The target is the flagellar protein FlbD from Ligilactobacillus.

Target sequence: MIELTAWSGEKFYLNPDMIVRIDERPDTVITLTDGTPIVVKDTAKEAVEKITAYRRLVFSGLLDANATEDDYKSSENDRELGENG

Starting antibody Fv, numbered sequentially along each chain: VH: DVQLQESGPSLVKPSQTLSLTCSVTGDSDGNLALSWIRKFPGNRLEYMGYVSSSGNTGYNPSLKSRISITRDTSKNQYYLDLNSVTTEDTATYYCANNPRGYWGQGTLVTVSA VL: DIVLTQSPATLSVTPGNSVSLSCRASQSVGLFLHWYQQKSHESPRLLIKYAKELHSGIPSRFSGSGSGTDFTLSINSVETEDFGMYFCQQSNEDISTFGGGTKLEIK

The predicted pose of the binder on its target:
């Protein structure tokens, strides 16, 4: 889930897997898979950065890495089970 | 609440540049996406162009060689410059955030020798 | 450009009756169609956004319908304050276009 800001000023969470496209018209409009438009205060760039950060967190949680000095480049991060994001 | 107000000259001579300012109040973020729209005599509306919250601009192709839209985020002001005007540019000019319903009151600009 | 054709150009109605105003797009605009009222010497007033959503503060006698290319603004029980111009606008592209307007006259 990513956190976005509605034009009411209220924050909400959106599943980024439901996004078809993001446009500036000139406000940021997120089009969902069912064609529903969501207008947000976040810029398109900010929304993309939040999606990217979310996806990095999910992949980091799927990569279990334990690194020691003896392993030199065999690094495993703390495991975090991702969701379908 | 967000409020928009246009300001600038009401009379411009042909071949000069029309310069208008839109002042925005009530927007704490200072990055409101903003459009310029004009209404000709005879009730025809024309979307002139925009500046997005990210600072990207887009211009109506009918105006693209003559129009510039800029902003000063520190003053929460937006600017329209329309070069080389003719009497056909006589219109009421609005700044607006569409389609969320924020419109300035409009300013009539007459282009006359 | 996406051309919006509004019909009729002028509509005369007795207060209390209901009317429908048409806006047709030359190509699909999905739900990115908005309706405005503009009275003499006033700024446009947003009525309906995204084809069907009533804007805050707009009386419930106004409603919108349609998607894609054919859109309708309906006014149930027209009041004397409703006369004026009505415009549709599409925002399916970054450069919007407006319809030519329908003049609503109180008979």
């Amino acid at each position: 889930m990513i956190e976005l800001t509605a034009w009411s000023g209220e924050k909400f969470y959106l599943n980024p897997d439901m996004i078809v496209r993001i446009d500036e018209r000139p406000d940021t409009v997120i089009t969902l898979t069912d064609g529903t438009p969501i207008v947000v205060k976040d810029t398109a760039k900010e929304a993309v950065e939040k999606i990217t950060a979310y996806r990095r967190l999910v992949f980091s949680g799927l990569l279990d890495a334990n690194a020691t000095e003896d392993d030199y480049k065999s690094s495993e991060n703390d495991r975090e089970l991702g969701e379908n994001g | 609440d967000v409020q928009l107000q246009e300001s600038g000259p009401s009379l411009v001579k042909p071949s000069q540049t029309l310069s208008l300012t839109c002042s925005v109040t009530g927007d704490s973020d200072g990055n409101l996406a903003l459009s310029w729209i004009r209404k000709f005599p005879g009730n025809r509306l024309e979307y002139m162009g925009y500046v997005s919250s990210s600072g990207n601009t887009g211009y109506n192709p009918s105006l693209k060689s003559r129009i510039s839209i800029t902003r000063d985020t520190s003053k929460n002001q937006y600017y329209l410059d329309l070069n080389s005007v003719t009497t056909e540019d006589t219109a009421t000019y609005y700044c607006a955030n569409n389609p969320r319903g924020y419109w300035g009151q409009g300013t009539l600009v007459t282009v006359s020798a | 450009d996406i051309v919006l054709t509004q019909s009729p150009a002028t509509l005369s109605v007795t207060p209390g009756n209901s009317v429908s105003l048409s806006c047709r797009a030359s190509q699909s605009v999905g739900l990115f169609l908005h309706w405005y009222q503009q009275k003499s010497h006033e700024s446009p007033r947003l009525l309906i956004k995204y084809a069907k959503e009533l804007h805050s503060g707009i009386p419930s006698r106004f409603s919108g319908s349609g998607s894609g290319t054919d859109f309708t603004l309906s006014i149930n029980s027209v009041e004397t304050e409703d006369f004026g111009m009505y415009f549709c606008q599409q925002s399916n592209e970054d450069i919007s276009t407006f319809g030519g307007g329908t003049k609503l006259e109180i008979k």

Every structure here is computed, and every outcome comes from comparing modelled interfaces rather than from measurement.

## Design 1

Heavy L32 makes no stable contact, while heavy R100 lies against target W7 and forms a salt bridge with target D27. What do heavy L32V and R100H do together?

Prediction: Affinity is expected to stay about level, so the start remains the parent sequence. V32 also stays clear of the target. H100 meets target W7, D27 and V39 and hydrogen-bonds to D27, which may offset the lost salt bridge.

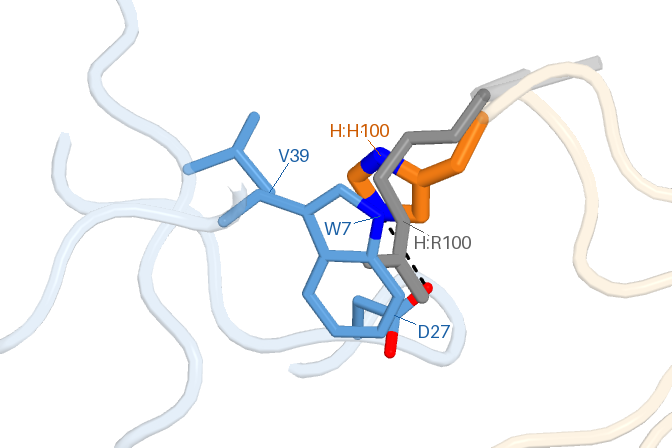
Heavy R100H beside target W7, D27 and V39, with the old side chain gray, the new one orange and the target blue. Each close-up shows one of several predicted models, with close polar atoms joined by dashes; the text follows the consensus of the predictions, so the two can differ.

## Design 2

In CDR-H1, heavy A33 rests against target P26 and D27. How does A33P fare?

Prediction: It outperforms the parent sequence in silico and is carried forward. Proline keeps both contacts and adds target W7, probably because its ring offers more nonpolar surface than alanine's methyl group.

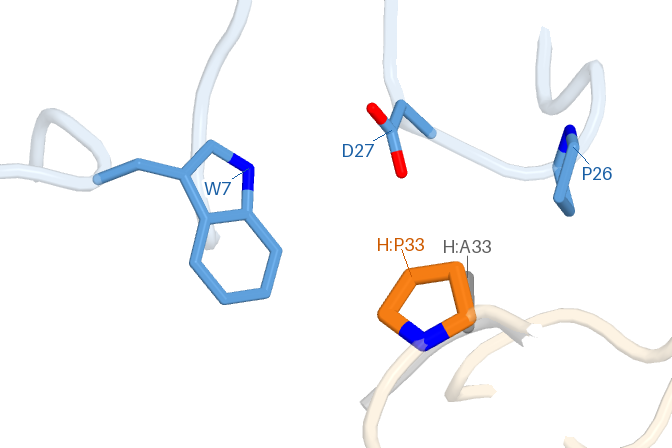
Heavy A33P with target W7, P26 and D27.

## Design 3

Light G30, in CDR-L1, has no regular partner on the target. What follows from G30E?

Prediction: Predicted affinity falls, and glycine stays. The glutamate forms a salt bridge with target R21, so the contacts do not explain the loss.

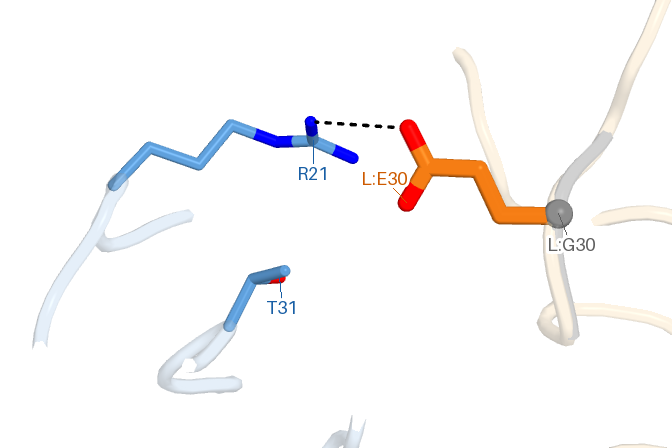
Light G30E near target R21 and T31.

## Design 4

Heavy S54 hydrogen-bonds to target E24, and heavy R100 engages target W7 and D27. What happens with heavy S54Y and R100L?

Prediction: Predicted binding is far weaker, and neither substitution is kept. The complex cannot be modelled reliably, leaving the new contacts unknown. Replacing the polar partners of two acidic residues may be responsible, though neither change can be singled out.

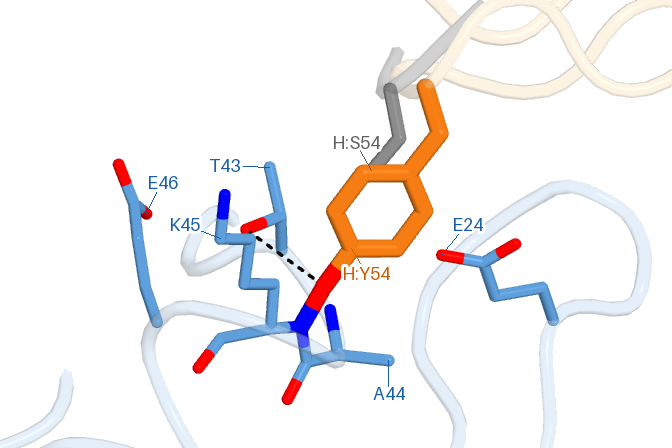
Heavy S54Y with target E24, T43, A44, K45 and E46.

## Design 5

Heavy S53, in CDR-H2, only grazes target T43. What is the effect of S53R?

Prediction: The substitution is expected to enhance affinity and joins the parent sequence. Arginine lies along target T43, hydrogen-bonds to the backbone of target K41 and forms a salt bridge with target E46. Elsewhere, heavy Y50 gains contact with target R25, and heavy N97 loses its hydrogen bond to target D27. Arginine's reach and charge likely suit this acidic neighbourhood.

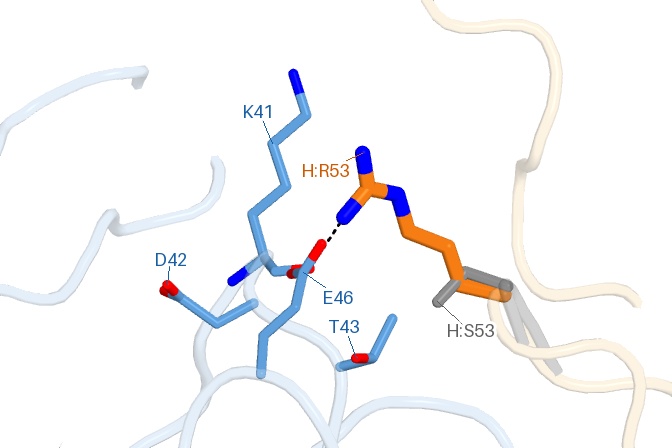
Heavy S53R with target K41, D42, T43 and E46.

## Design 6

Heavy D29 forms a salt bridge with target K41, and heavy P99 brushes target D27. How do heavy D29E and P99M compare?

Prediction: Predicted affinity rises, and both are carried forward. E29 keeps the salt bridge and M99 still only brushes the target, so the contacts offer no clear reason for the gain.

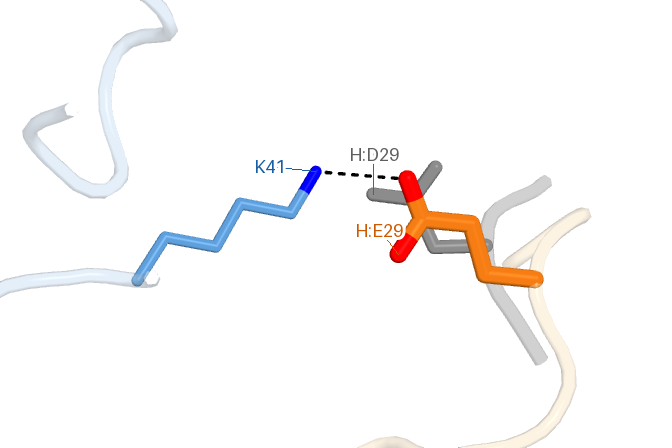
Heavy D29E beside target K41.

## Design 7

Heavy Y50 hydrogen-bonds to the backbone of target E24 and leans on target R25 and P26. Heavy V51 skims that proline, and heavy R100 meets target W7. What comes of heavy Y50F, V51T and R100Y?

Prediction: The trio underperforms in silico and is dropped. F50 retains only target P26, while T51 and Y100 touch what their predecessors did. Target R25 gains a backbone hydrogen bond with light N92 and a salt bridge with light D94. Losing the hydroxyl at heavy 50 may matter, but its effect is not isolated.

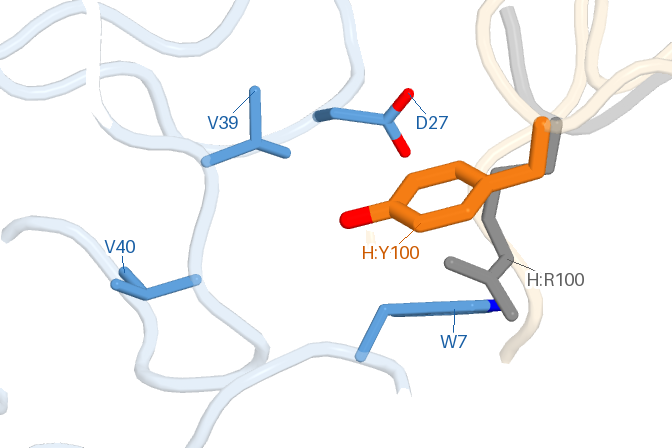
Heavy R100Y with target W7, D27, V39 and V40.

## Design 8

Heavy R53 reaches target T43, E46 and the K41 backbone. What does R53D do?

Prediction: Predicted affinity falls sharply, so arginine stays. Aspartate still meets target T43 but sits close to target E24, where the negative charges probably repel. Despite some new contacts elsewhere, heavy E29 loses its salt bridge, and heavy L32 and P33 part from target W7.

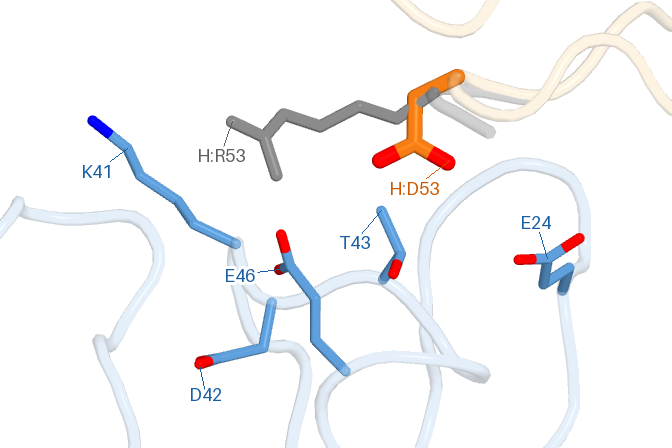
Heavy R53D with target E24, K41, D42, T43 and E46.

## Design 9

Heavy S35 makes only glancing contact with target P26. Does S35A change anything?

Prediction: Predicted binding is essentially unchanged, and the parent sequence stands. Alanine has no lasting target contact, suggesting that the serine hydroxyl contributes little.

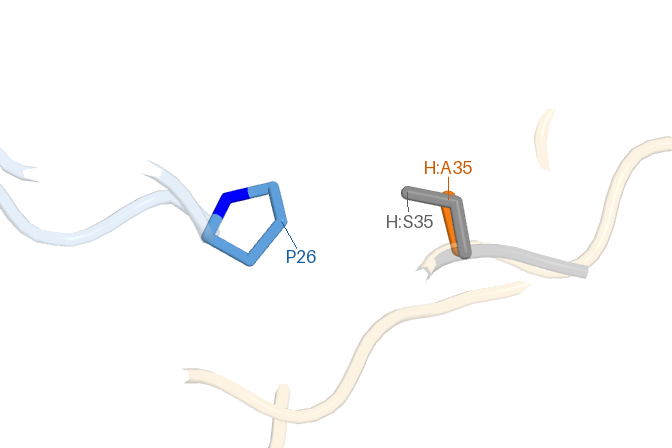
Heavy S35A near target P26.

## Design 10

In CDR-L3, light S91 makes a backbone hydrogen bond with target R25. How does S91Y fare?

Prediction: It is expected to reduce affinity and is set aside. Tyrosine hydrogen-bonds to the backbone of target R25 and presses against target R25 and P26, while heavy P33 regains target D27. These added contacts leave the decline unexplained.

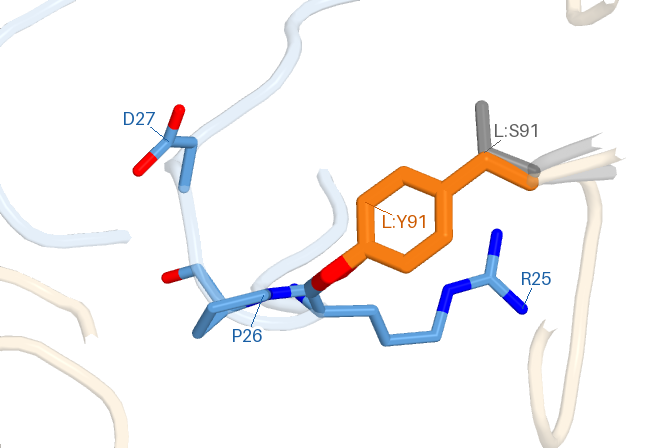
Light S91Y with target R25, P26 and D27.

## Design 11

Heavy L32 now rests on target W7, whereas heavy N98 and light E53 lack stable contacts. What results from heavy L32N, heavy N98Q and light E53Q?

Prediction: Together they are predicted to strengthen binding, giving a new parent sequence. N32 only grazes target W7, Q53 skims target P37, and Q98 stays clear. Heavy P33 and M99 settle against target D27, while heavy R53 loses its salt bridge and approaches the like-charged target K41. A closer fit around D27 may help, but no single substitution can be credited.

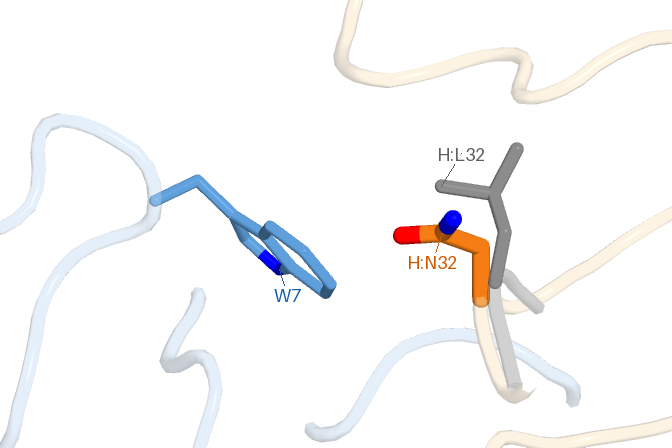
Heavy L32N beside target W7.

## Design 12

Heavy S52 hydrogen-bonds to target E24 and sits against both it and target P26. What happens with S52R?

Prediction: Predicted binding is much weaker, and serine is retained. No dependable binding arrangement emerges. Arginine is probably too large for the space serine occupies, even beside an acidic residue.

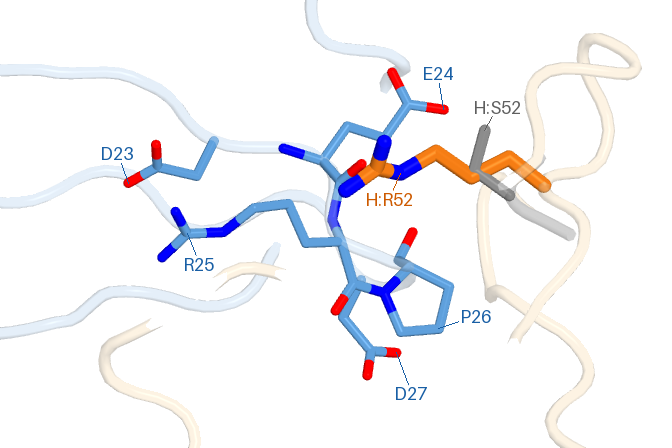
Heavy S52R laid onto the parent's pose, with target D23, E24, R25, P26 and D27.

## Design 13

Heavy Y50 lies against target R25 and P26. What does Y50R bring?

Prediction: The design underperforms by a wide margin in silico and is discarded. Its placement on the target is uncertain, but trading an aromatic ring for a positive charge beside target R25 plausibly costs packing and adds repulsion.

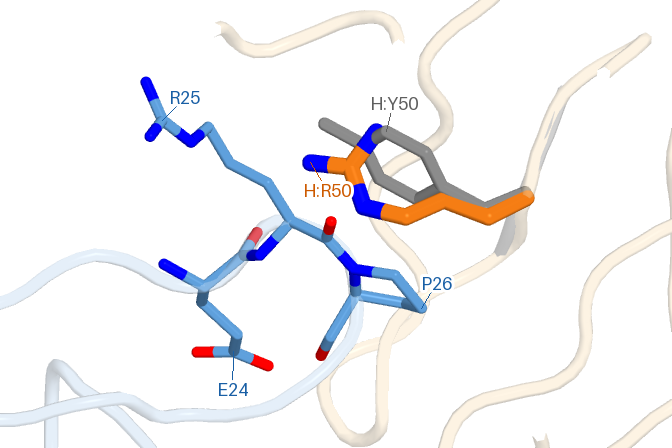
Heavy Y50R laid onto the parent's pose, with target E24, R25 and P26.

## Design 14

Heavy P33 touches target W7, P26 and D27, and heavy R53 engages target E24, K41 and T43. What if heavy P33A and R53S restore the starting residues?

Prediction: Predicted affinity falls steeply, and the parent sequence stands. Alanine loses target W7, and serine only skims target E24, P26 and T43. Heavy Y50, S54 and M99 also lose contacts, suggesting that the two larger residues together support their neighbours' fit.

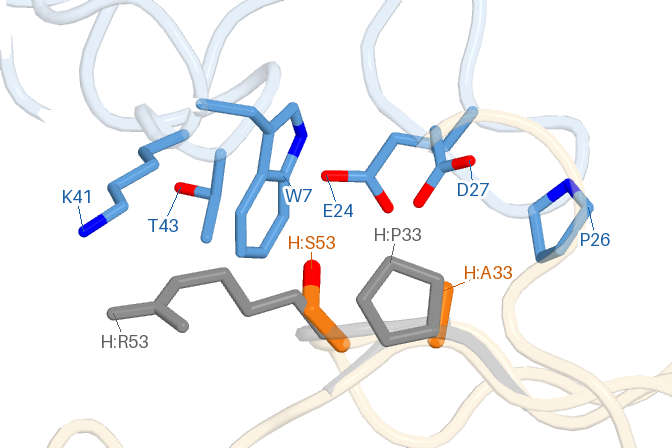
Heavy R53S and P33A with target W7, E24, P26, D27, K41 and T43.

## Design 15

Heavy R53 holds those same contacts, light G30 has no stable partner, and light E93 brushes target R25. How do heavy R53S, light G30E and light E93D fare?

Prediction: They are predicted to weaken binding and are not kept. S53 only grazes target P26 and T43, and heavy S54 loses its backbone hydrogen bond with target E24. E30 pairs with target R21, while D93 still brushes target R25. Losing the heavy arginine is a plausible cause, though it is not tested alone.

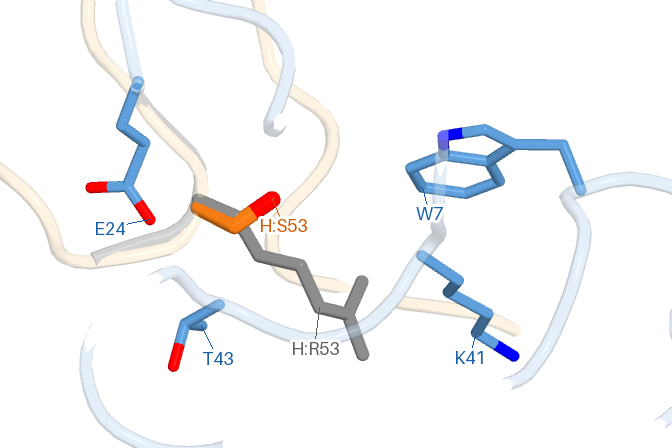
Heavy R53S with target W7, E24, K41 and T43.

## Design 16

Light G30 still makes no regular contact. What does G30E do by itself in the present parent sequence?

Prediction: Predicted affinity holds about steady, and glycine stays. Target R21 gains a salt bridge with E30 and a hydrogen bond with light N92. This salt bridge brings no predicted gain in any background tried, perhaps because stripping water from the charges offsets their attraction.

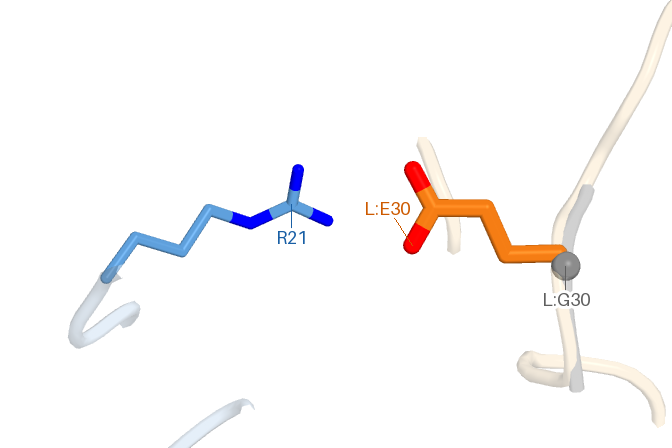
Light G30E beside target R21.

## Design 17

Heavy R100, in CDR-H3, rests against target W7. What is the effect of R100F?

Prediction: Predicted binding is weaker, so arginine remains. Phenylalanine also meets target W7, but packing is lost between heavy P33 and target D27, and between heavy R53 and target K41. The nonpolar ring may shift how the loops sit.

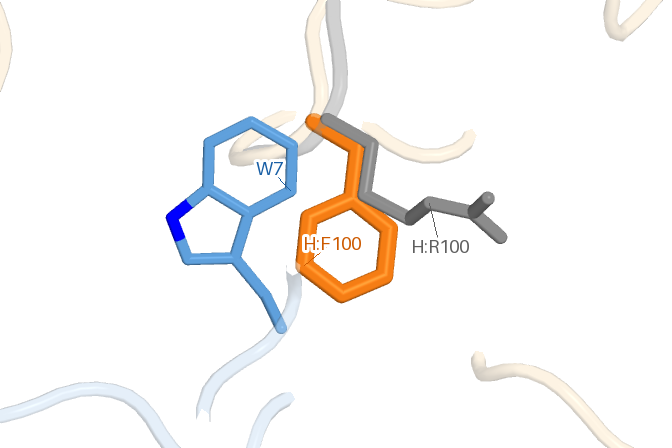
Heavy R100F beside target W7.

## What the predictions favor

Design 11 is the best overall and far outperforms the start in silico. It carries heavy D29E, L32N, A33P, S53R, N98Q and P99M, plus light E53Q.

Final sequence: VH: DVQLQESGPSLVKPSQTLSLTCSVTGDSEGNNPLSWIRKFPGNRLEYMGYVSRSGNTGYNPSLKSRISITRDTSKNQYYLDLNSVTTEDTATYYCANQMRGYWGQGTLVTVSA VL: DIVLTQSPATLSVTPGNSVSLSCRASQSVGLFLHWYQQKSHESPRLLIKYAKQLHSGIPSRFSGSGSGTDFTLSINSVETEDFGMYFCQQSNEDISTFGGGTKLEIK

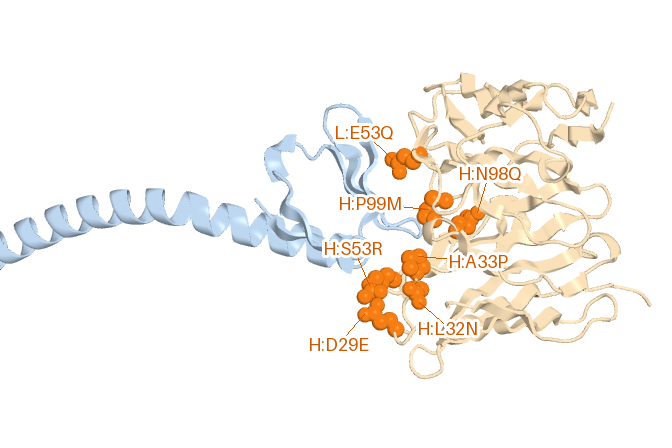
The final complex, with the target pale blue, the binder pale orange and side chains that differ from the start as orange spheres.

The predictions favor a close fit around target E24 to D27 and nearby W7. On the heavy chain, that means proline at 33, tyrosine at 50, a small hydrogen-bonding serine at 52 and probably 54, and a long, positive arginine at 53 reaching target K41 and T43. Only heavy A33P and S53R show predicted gains on their own. Heavy 100 suits arginine, with histidine apparently tolerated, and an acidic residue at heavy 29 pairs with target K41.

On the light chain, L31, F32 and Y50 cover the nonpolar patch of target V29, P37 and V39, while light N92 and D94 meet target R25, although no substitution tests these positions.

The predictions argue against arginine at heavy 50 or 52, negative charge at heavy 53, phenylalanine at heavy 100 and tyrosine at light 91. As glutamate at light 30 shows, an added salt bridge need not raise predicted affinity.